A minibinder for an RNase III domain-containing protein

The target is an RNase III domain-containing protein from Oscillatoriales, or possibly one domain of it, and the binder is a 94-residue minibinder. However plausible they seem, the structures and binding effects described here are computed, not measured.

Target sequence: MFELFASLLITQRMVEWYPVGANRKATTSINMNTIEYLGDNLWGAEILKQYDQEDEDGMREVYMGVQIDCNTRRFLPIVIRRITATGQVIVETTLEGNGFISPIGSEKGILTICDR

Starting design: NKKVVLTASFKKELLSIIDNFLGTISSEEFKEEYIKKLKQILSDNGVEYEEVLEESEDEPELSDEEEEAQQEVMLRLAEFNSKFLQYIKAKLAQ

The starting design lays its fourth helix across the target's strands and loops. At one end, binder Asp64, Glu65, Glu67 and Glu68 meet a basic patch formed by target Arg24, Lys25, Lys49 and Lys108. In the middle, binder Leu75 rests on target Met64 and Ile80, while binder Glu72 and Glu79 pair with target Arg82. Farther along, binder Asn81 and Ser82 hydrogen-bond to target Asn98. From the binder's first helix, Glu13 and Ile17 reach target Arg74, Ile101 and Ser102.

1. As long as leucine in place of Glu67 is included, the binder is predicted to fall far short of the starting design. The glutamate lies against target Ile104 and Gly105 and forms a salt bridge with Lys108. Leucine cannot pair with that charge, which may explain why the mutant has no reliably modelled binding position.

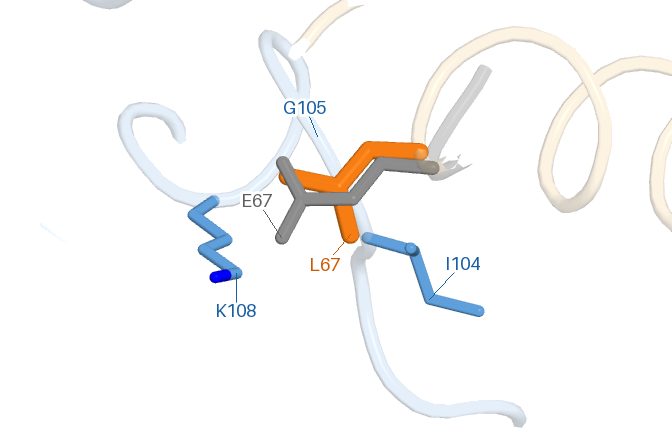
Leucine (orange) in place of Glu67 (gray), overlaid on the earlier pose beside target Ile104, Gly105 and Lys108 (blue). Each close-up shows one of several predicted models, with close polar atoms joined by dashes; the text follows the consensus of the predictions, so the two can differ.

2. When phenylalanine is introduced in place of Glu79, predicted binding is greatly weakened. The glutamate touches target Ile80 and Thr93 and pairs with Arg82, whereas the ring leans on target Leu95. The new hydrophobic contact appears to be poor compensation for the salt bridge.

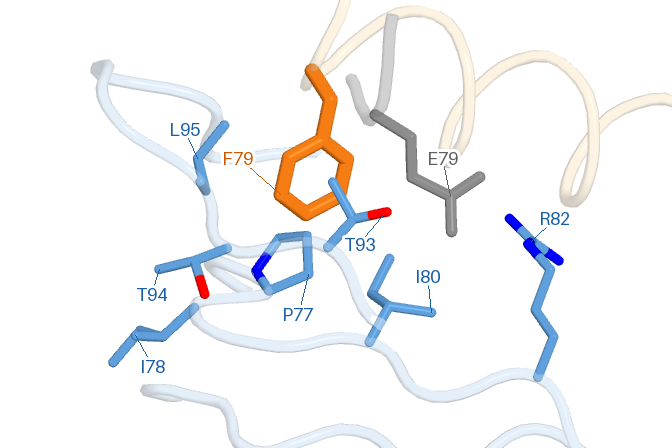
Phenylalanine in place of Glu79, with target Ile80, Arg82, Thr93 and Leu95.

3. Against the target, the form with asparagine in place of Gln86 is expected to perform on a par with the starting design, which is retained. The shorter amide loses a hydrogen bond to the backbone of target Thr94. Either that bond matters little, or new contacts elsewhere with target Asn98 offset it.

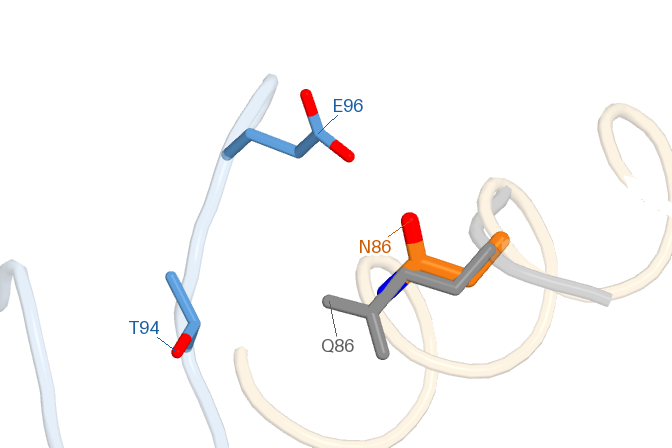
Asparagine in place of Gln86, with target Thr94 and Glu96.

4. With glycine in place of Glu65, the binder is predicted to track the starting design closely. The salt bridge to target Arg24 disappears, and only a glancing contact with Lys25 remains. This charge pair seems dispensable, but removing it brings no gain, so Glu65 stays.

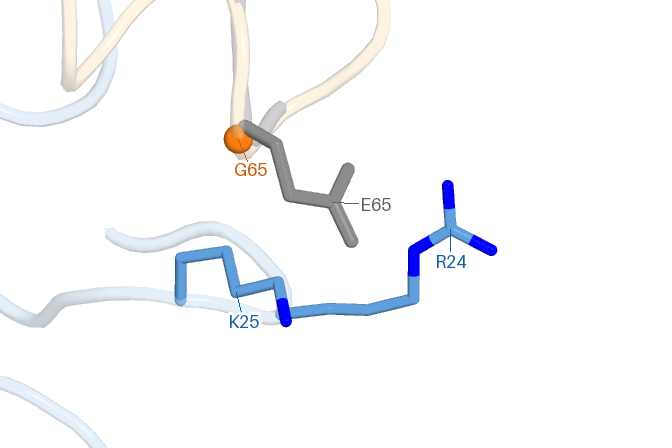
Glycine in place of Glu65, with target Arg24 and Lys25.

5. When phenylalanine is introduced in place of Leu75, computed binding is essentially unchanged. The ring keeps leucine's contacts with target Met64 and Ile80 and also reaches the target's Phe75 and Glu107. The site apparently accepts extra bulk without rewarding it, and leucine is kept.

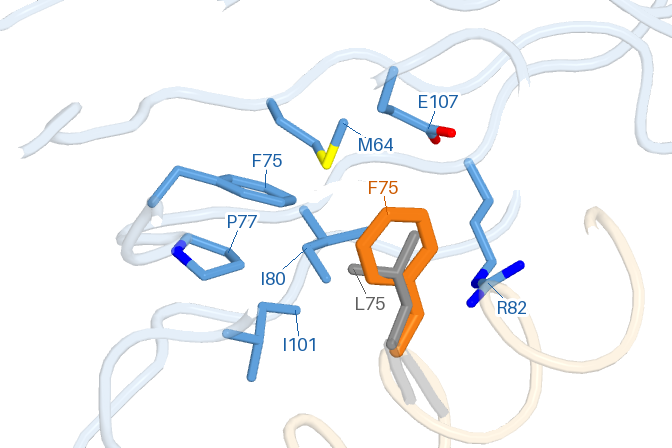
Phenylalanine in place of binder Leu75, with target Met64, Phe75, Ile80 and Glu107.

6. The form with arginine in place of Glu79 is predicted to perform far worse than the starting design. No dependable arrangement of the complex emerges. A positive side chain replaces the acid that pairs with target Arg82, so attraction probably gives way to repulsion.

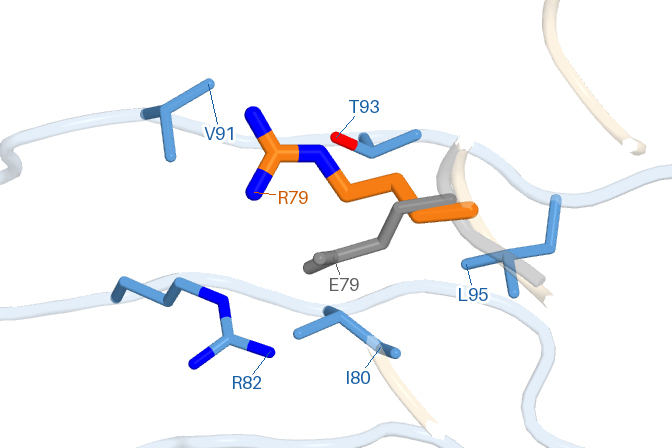
Arginine in place of Glu79, overlaid on the earlier pose near target Ile80, Arg82 and Thr93.

7. As long as it carries methionine in place of Ser82, the binder is expected to underperform the starting design by a wide margin. Serine sits against target Leu95 and hydrogen-bonds to Asn98 and the Glu96 backbone. The mutant cannot be placed with confidence, plausibly because methionine lacks the hydroxyl and needs more room than this loop allows.

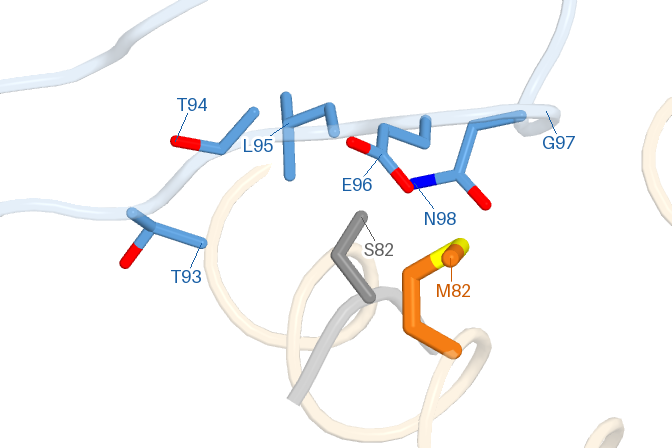
Methionine in place of Ser82, with target Leu95, Glu96 and Asn98.

8. When lysine in place of Ser26 and glutamine in place of Glu68 are introduced together, predicted binding is improved, and this mutant becomes the best design so far. Binder residue 26 lies in a loop and has no lasting target contact in either form. Gln68 rests on target Lys25 and Tyr51, giving up the glutamate's salt bridge to Lys49 and hydrogen bonds to Asn23 and Ser106. This comparison alone cannot assign the gain to either mutation.

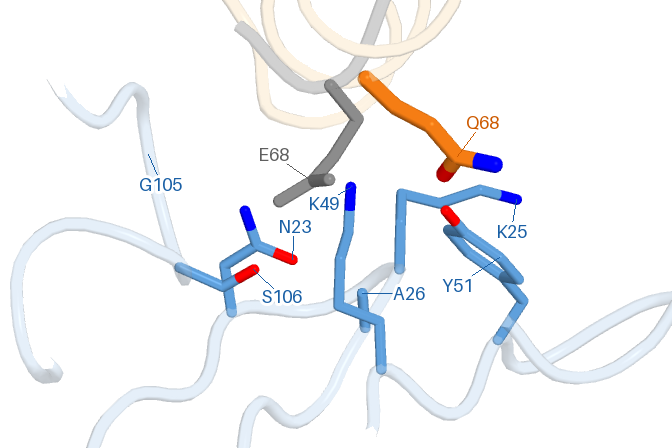
Glutamine in place of Glu68, with target Asn23, Lys25, Lys49, Tyr51 and Ser106.

9. Against the target, the form with tryptophan in place of Glu65 is predicted to perform worse than the best design so far. The indole still touches target Lys25 but forms no salt bridge to Arg24, and binder Asp64 also stops packing against that arginine. Since glycine loses the same bridge harmlessly, bulk is the likelier cause.

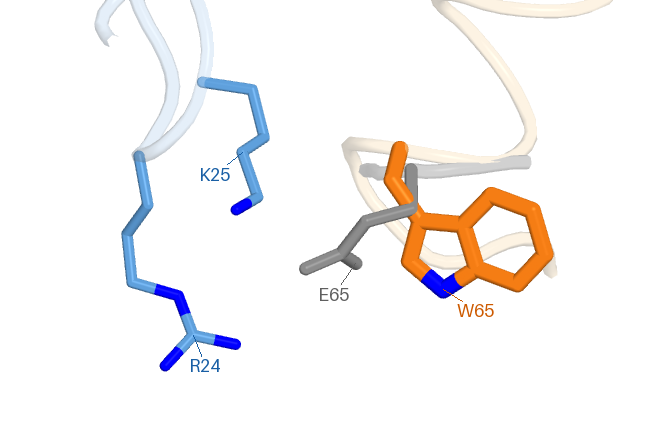
Tryptophan in place of Glu65, with target Arg24 and Lys25.

10. With arginine in place of Ser82, the binder is expected to trail far behind the best design so far. Where serine fits closely against target Leu95, Glu96 and Asn98, arginine leaves the binder's position unresolved. That arginine and methionine fare alike suggests that long side chains do not fit, charged or not.

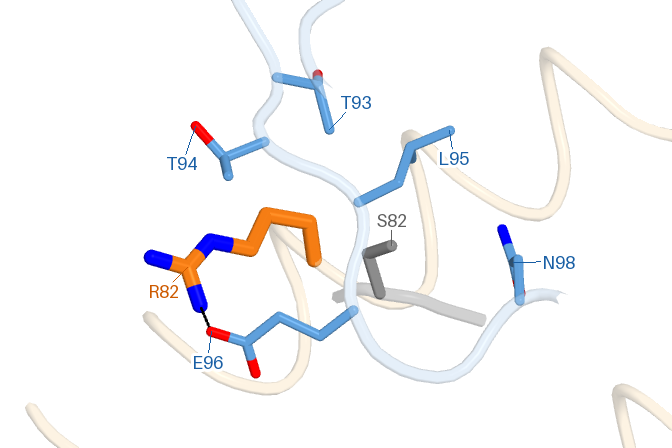
Arginine in place of Ser82, with target Leu95, Glu96 and Asn98.

11. When histidine is introduced in place of Gln71, modelled binding is greatly weakened. The ring adds contacts with target Phe75 and Ile101 and a hydrogen bond to Glu107, but loses glutamine's bond to the Ile104 backbone. The binder's first helix also loses contacts with target Arg74, Gly97 and Ile101, so the ring may fit only at that helix's expense.

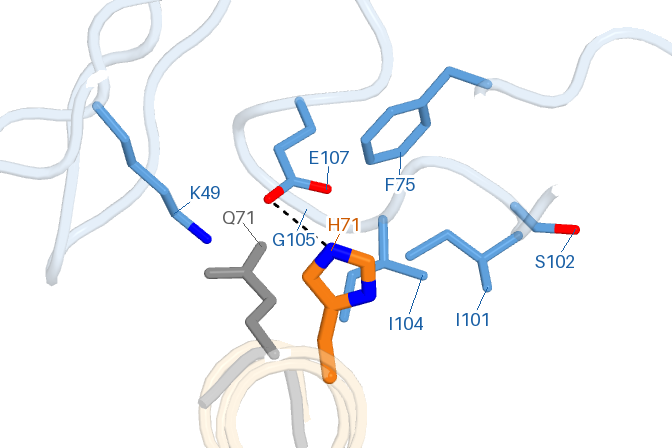
Histidine in place of Gln71, with target Phe75, Ile101, Ile104 and Glu107.

12. The form with glycine in place of Ala78 is predicted to perform on a par with the best design so far, and is not adopted. The backbone hydrogen bond to target Asn98 survives, while the contact with Leu95 goes. Alanine's methyl group seems to contribute little.

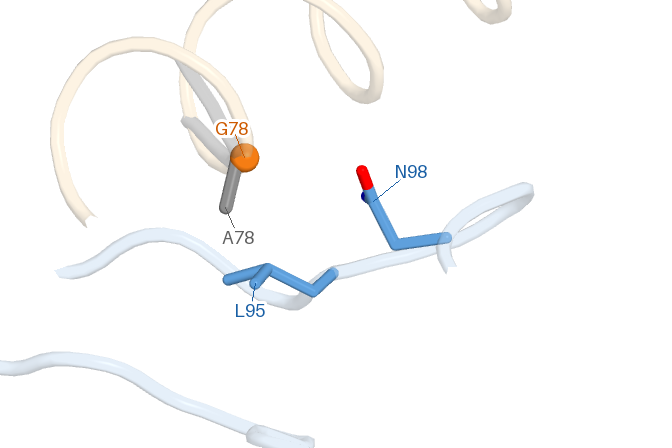
Glycine in place of Ala78, with target Leu95 and Asn98.

13. With glutamate back in place of Gln68, the binder is predicted to outbind the best design so far, and succeeds it. The salt bridge to target Lys49 and the hydrogen bonds to Asn23 and Ser106 return, as does the pairing of binder Glu67 with target Lys108. Lys26 is now the binder's only difference from the start, so the gain in mutant 8 can be credited to it, although no direct contact explains why.

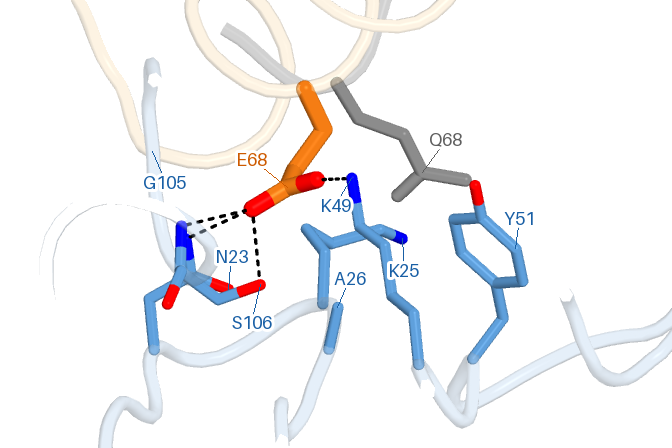
Glutamate in place of Gln68, with target Asn23, Lys49 and Ser106.

14. When histidine in place of Glu68 and tryptophan in place of Ala78 are introduced together, predicted binding is essentially unchanged, and neither is kept. Histidine exchanges the glutamate's polar network for contacts with target Lys25 and Tyr51. Tryptophan spreads over target Met64, Phe75, Pro77, Leu95, Asn98 and Ile101, while binder Ser82 loses its bond to target Asn98. Gains and losses may cancel, but the effects are not separated.

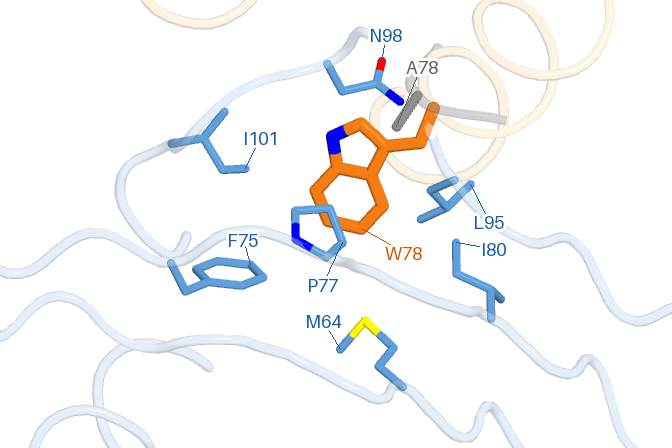
Tryptophan in place of Ala78, with target Met64, Phe75, Pro77, Leu95 and Ile101.

15. Against the target, the form with leucine in place of Ala78 is predicted to perform better than the best design so far, and is carried forward. Leucine preserves the backbone hydrogen bond to target Asn98 and nestles against Pro77, Leu95 and Asn98. It probably fills a largely nonpolar hollow that alanine and glycine leave open.

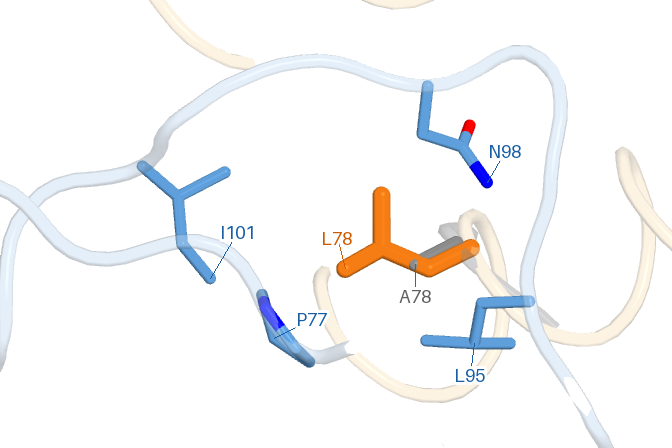
Leucine in place of Ala78, with target Pro77, Leu95, Asn98 and Ile101.

16. As long as alanine in place of Glu13 and glutamate in place of Arg76 are both included, the binder is expected to underperform the best design so far. Alanine forfeits the salt bridge to target Arg74 and hydrogen bonds to Ser102. Binder Glu76 removes a like charge beside target Arg82 but only grazes that residue. The loss of the first helix's polar anchor is a plausible cause, though neither mutation is tested alone.

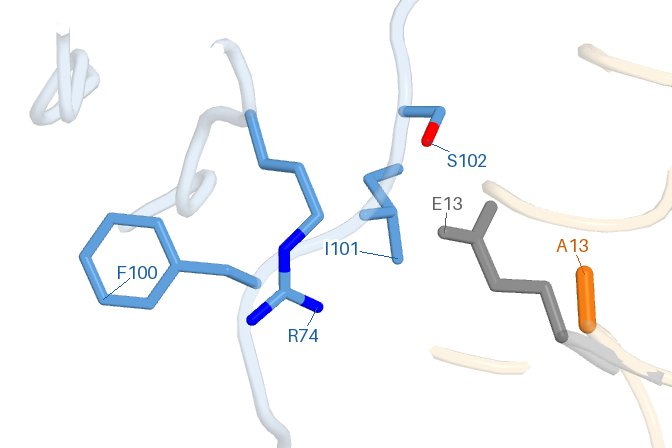
Alanine in place of Glu13, with target Arg74, Ile101 and Ser102.

17. When glycine in place of Asp64 and proline in place of Glu68 are introduced, computed binding is greatly weakened. Glycine loses the hydrogen bond to the backbone of target Arg24, and proline loses the links to target Asn23, Lys49 and Ser106. Both residues also tend to destabilize helices, and either or both could be responsible.

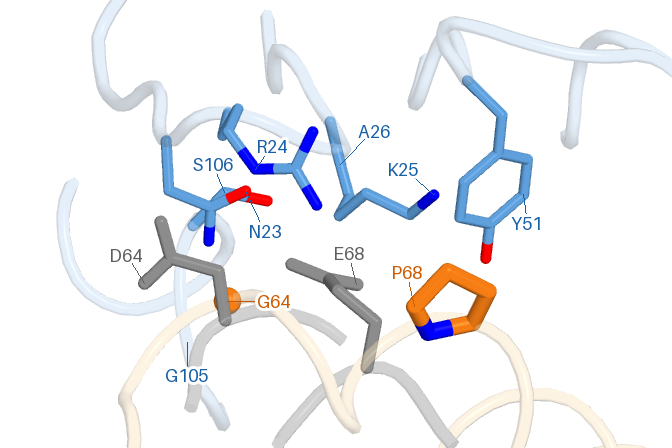
Glycine in place of Asp64 and proline in place of Glu68, with target Asn23, Arg24, Lys25 and Ser106.

18. The form with methionine in place of Leu85 is predicted to perform on a par with the best design so far. Both side chains lie against target Glu96, and methionine's added contact with Gly97 brings no evident benefit. Leucine stays.

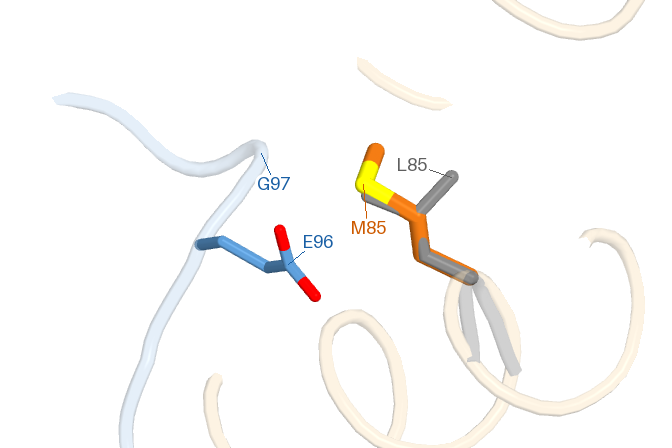
Methionine in place of Leu85, with target Glu96 and Gly97.

19. With lysine in place of Glu79, the binder is expected to fall far below the best design so far. Lysine touches target Thr93 and Leu95 but loses the contact with Ile80 and the salt bridge to Arg82. Phenylalanine, arginine and lysine all lack the negative charge, which suggests that this is what the position needs.

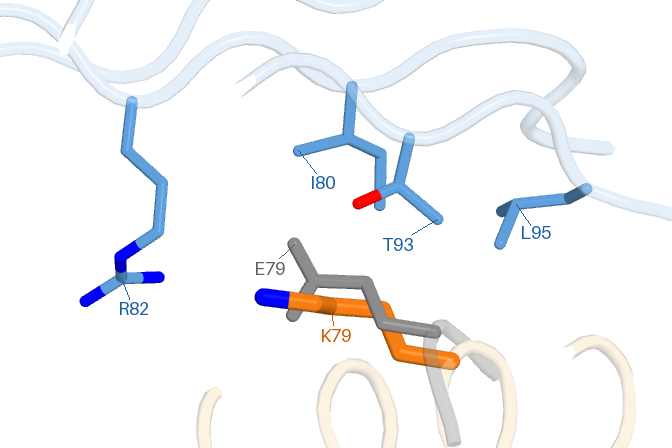
Lysine in place of Glu79, with target Ile80, Arg82, Thr93 and Leu95.

The best design overall is mutant 15, with lysine in place of Ser26 and leucine in place of Ala78. Its interface is modelled with confidence, and it is predicted to bind far better than the starting design.

Final design: NKKVVLTASFKKELLSIIDNFLGTIKSEEFKEEYIKKLKQILSDNGVEYEEVLEESEDEPELSDEEEEAQQEVMLRLLEFNSKFLQYIKAKLAQ

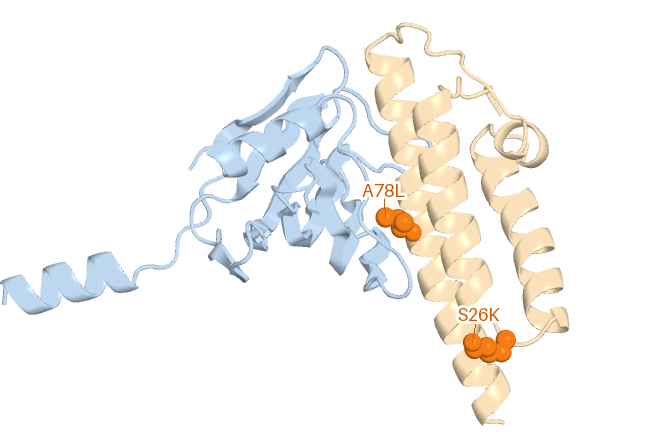
The final complex, with the target in pale blue, the binder in pale orange and binder Lys26 and Leu78 as orange spheres.

For this target, the predictions favor a helix with a hydrophobic center and well-placed acids. Binder position 78 does best with leucine against target Pro77 and Leu95, while binder position 75 accepts leucine or phenylalanine. Glutamates at binder positions 67, 68 and 79 are favored opposite target Lys108, Lys49 and Arg82, respectively, and probably at position 13 opposite target Arg74. Along the target's loop from Leu95 to Gly105, the binder is best served by a small hydrogen-bonding serine at 82 and glutamine at 71. Lysine at binder position 26 is favored too, for no visible reason.

The predictions disfavor hydrophobic or basic replacements for binder Glu79, leucine at 67, long side chains at 82, histidine at 71, tryptophan at 65, and glycine at 64 combined with proline at 68. Binder positions 85 and 86 tolerate conservative changes. Added contact seems to pay when it fills nonpolar space and leaves the surrounding salt bridges and hydrogen bonds intact.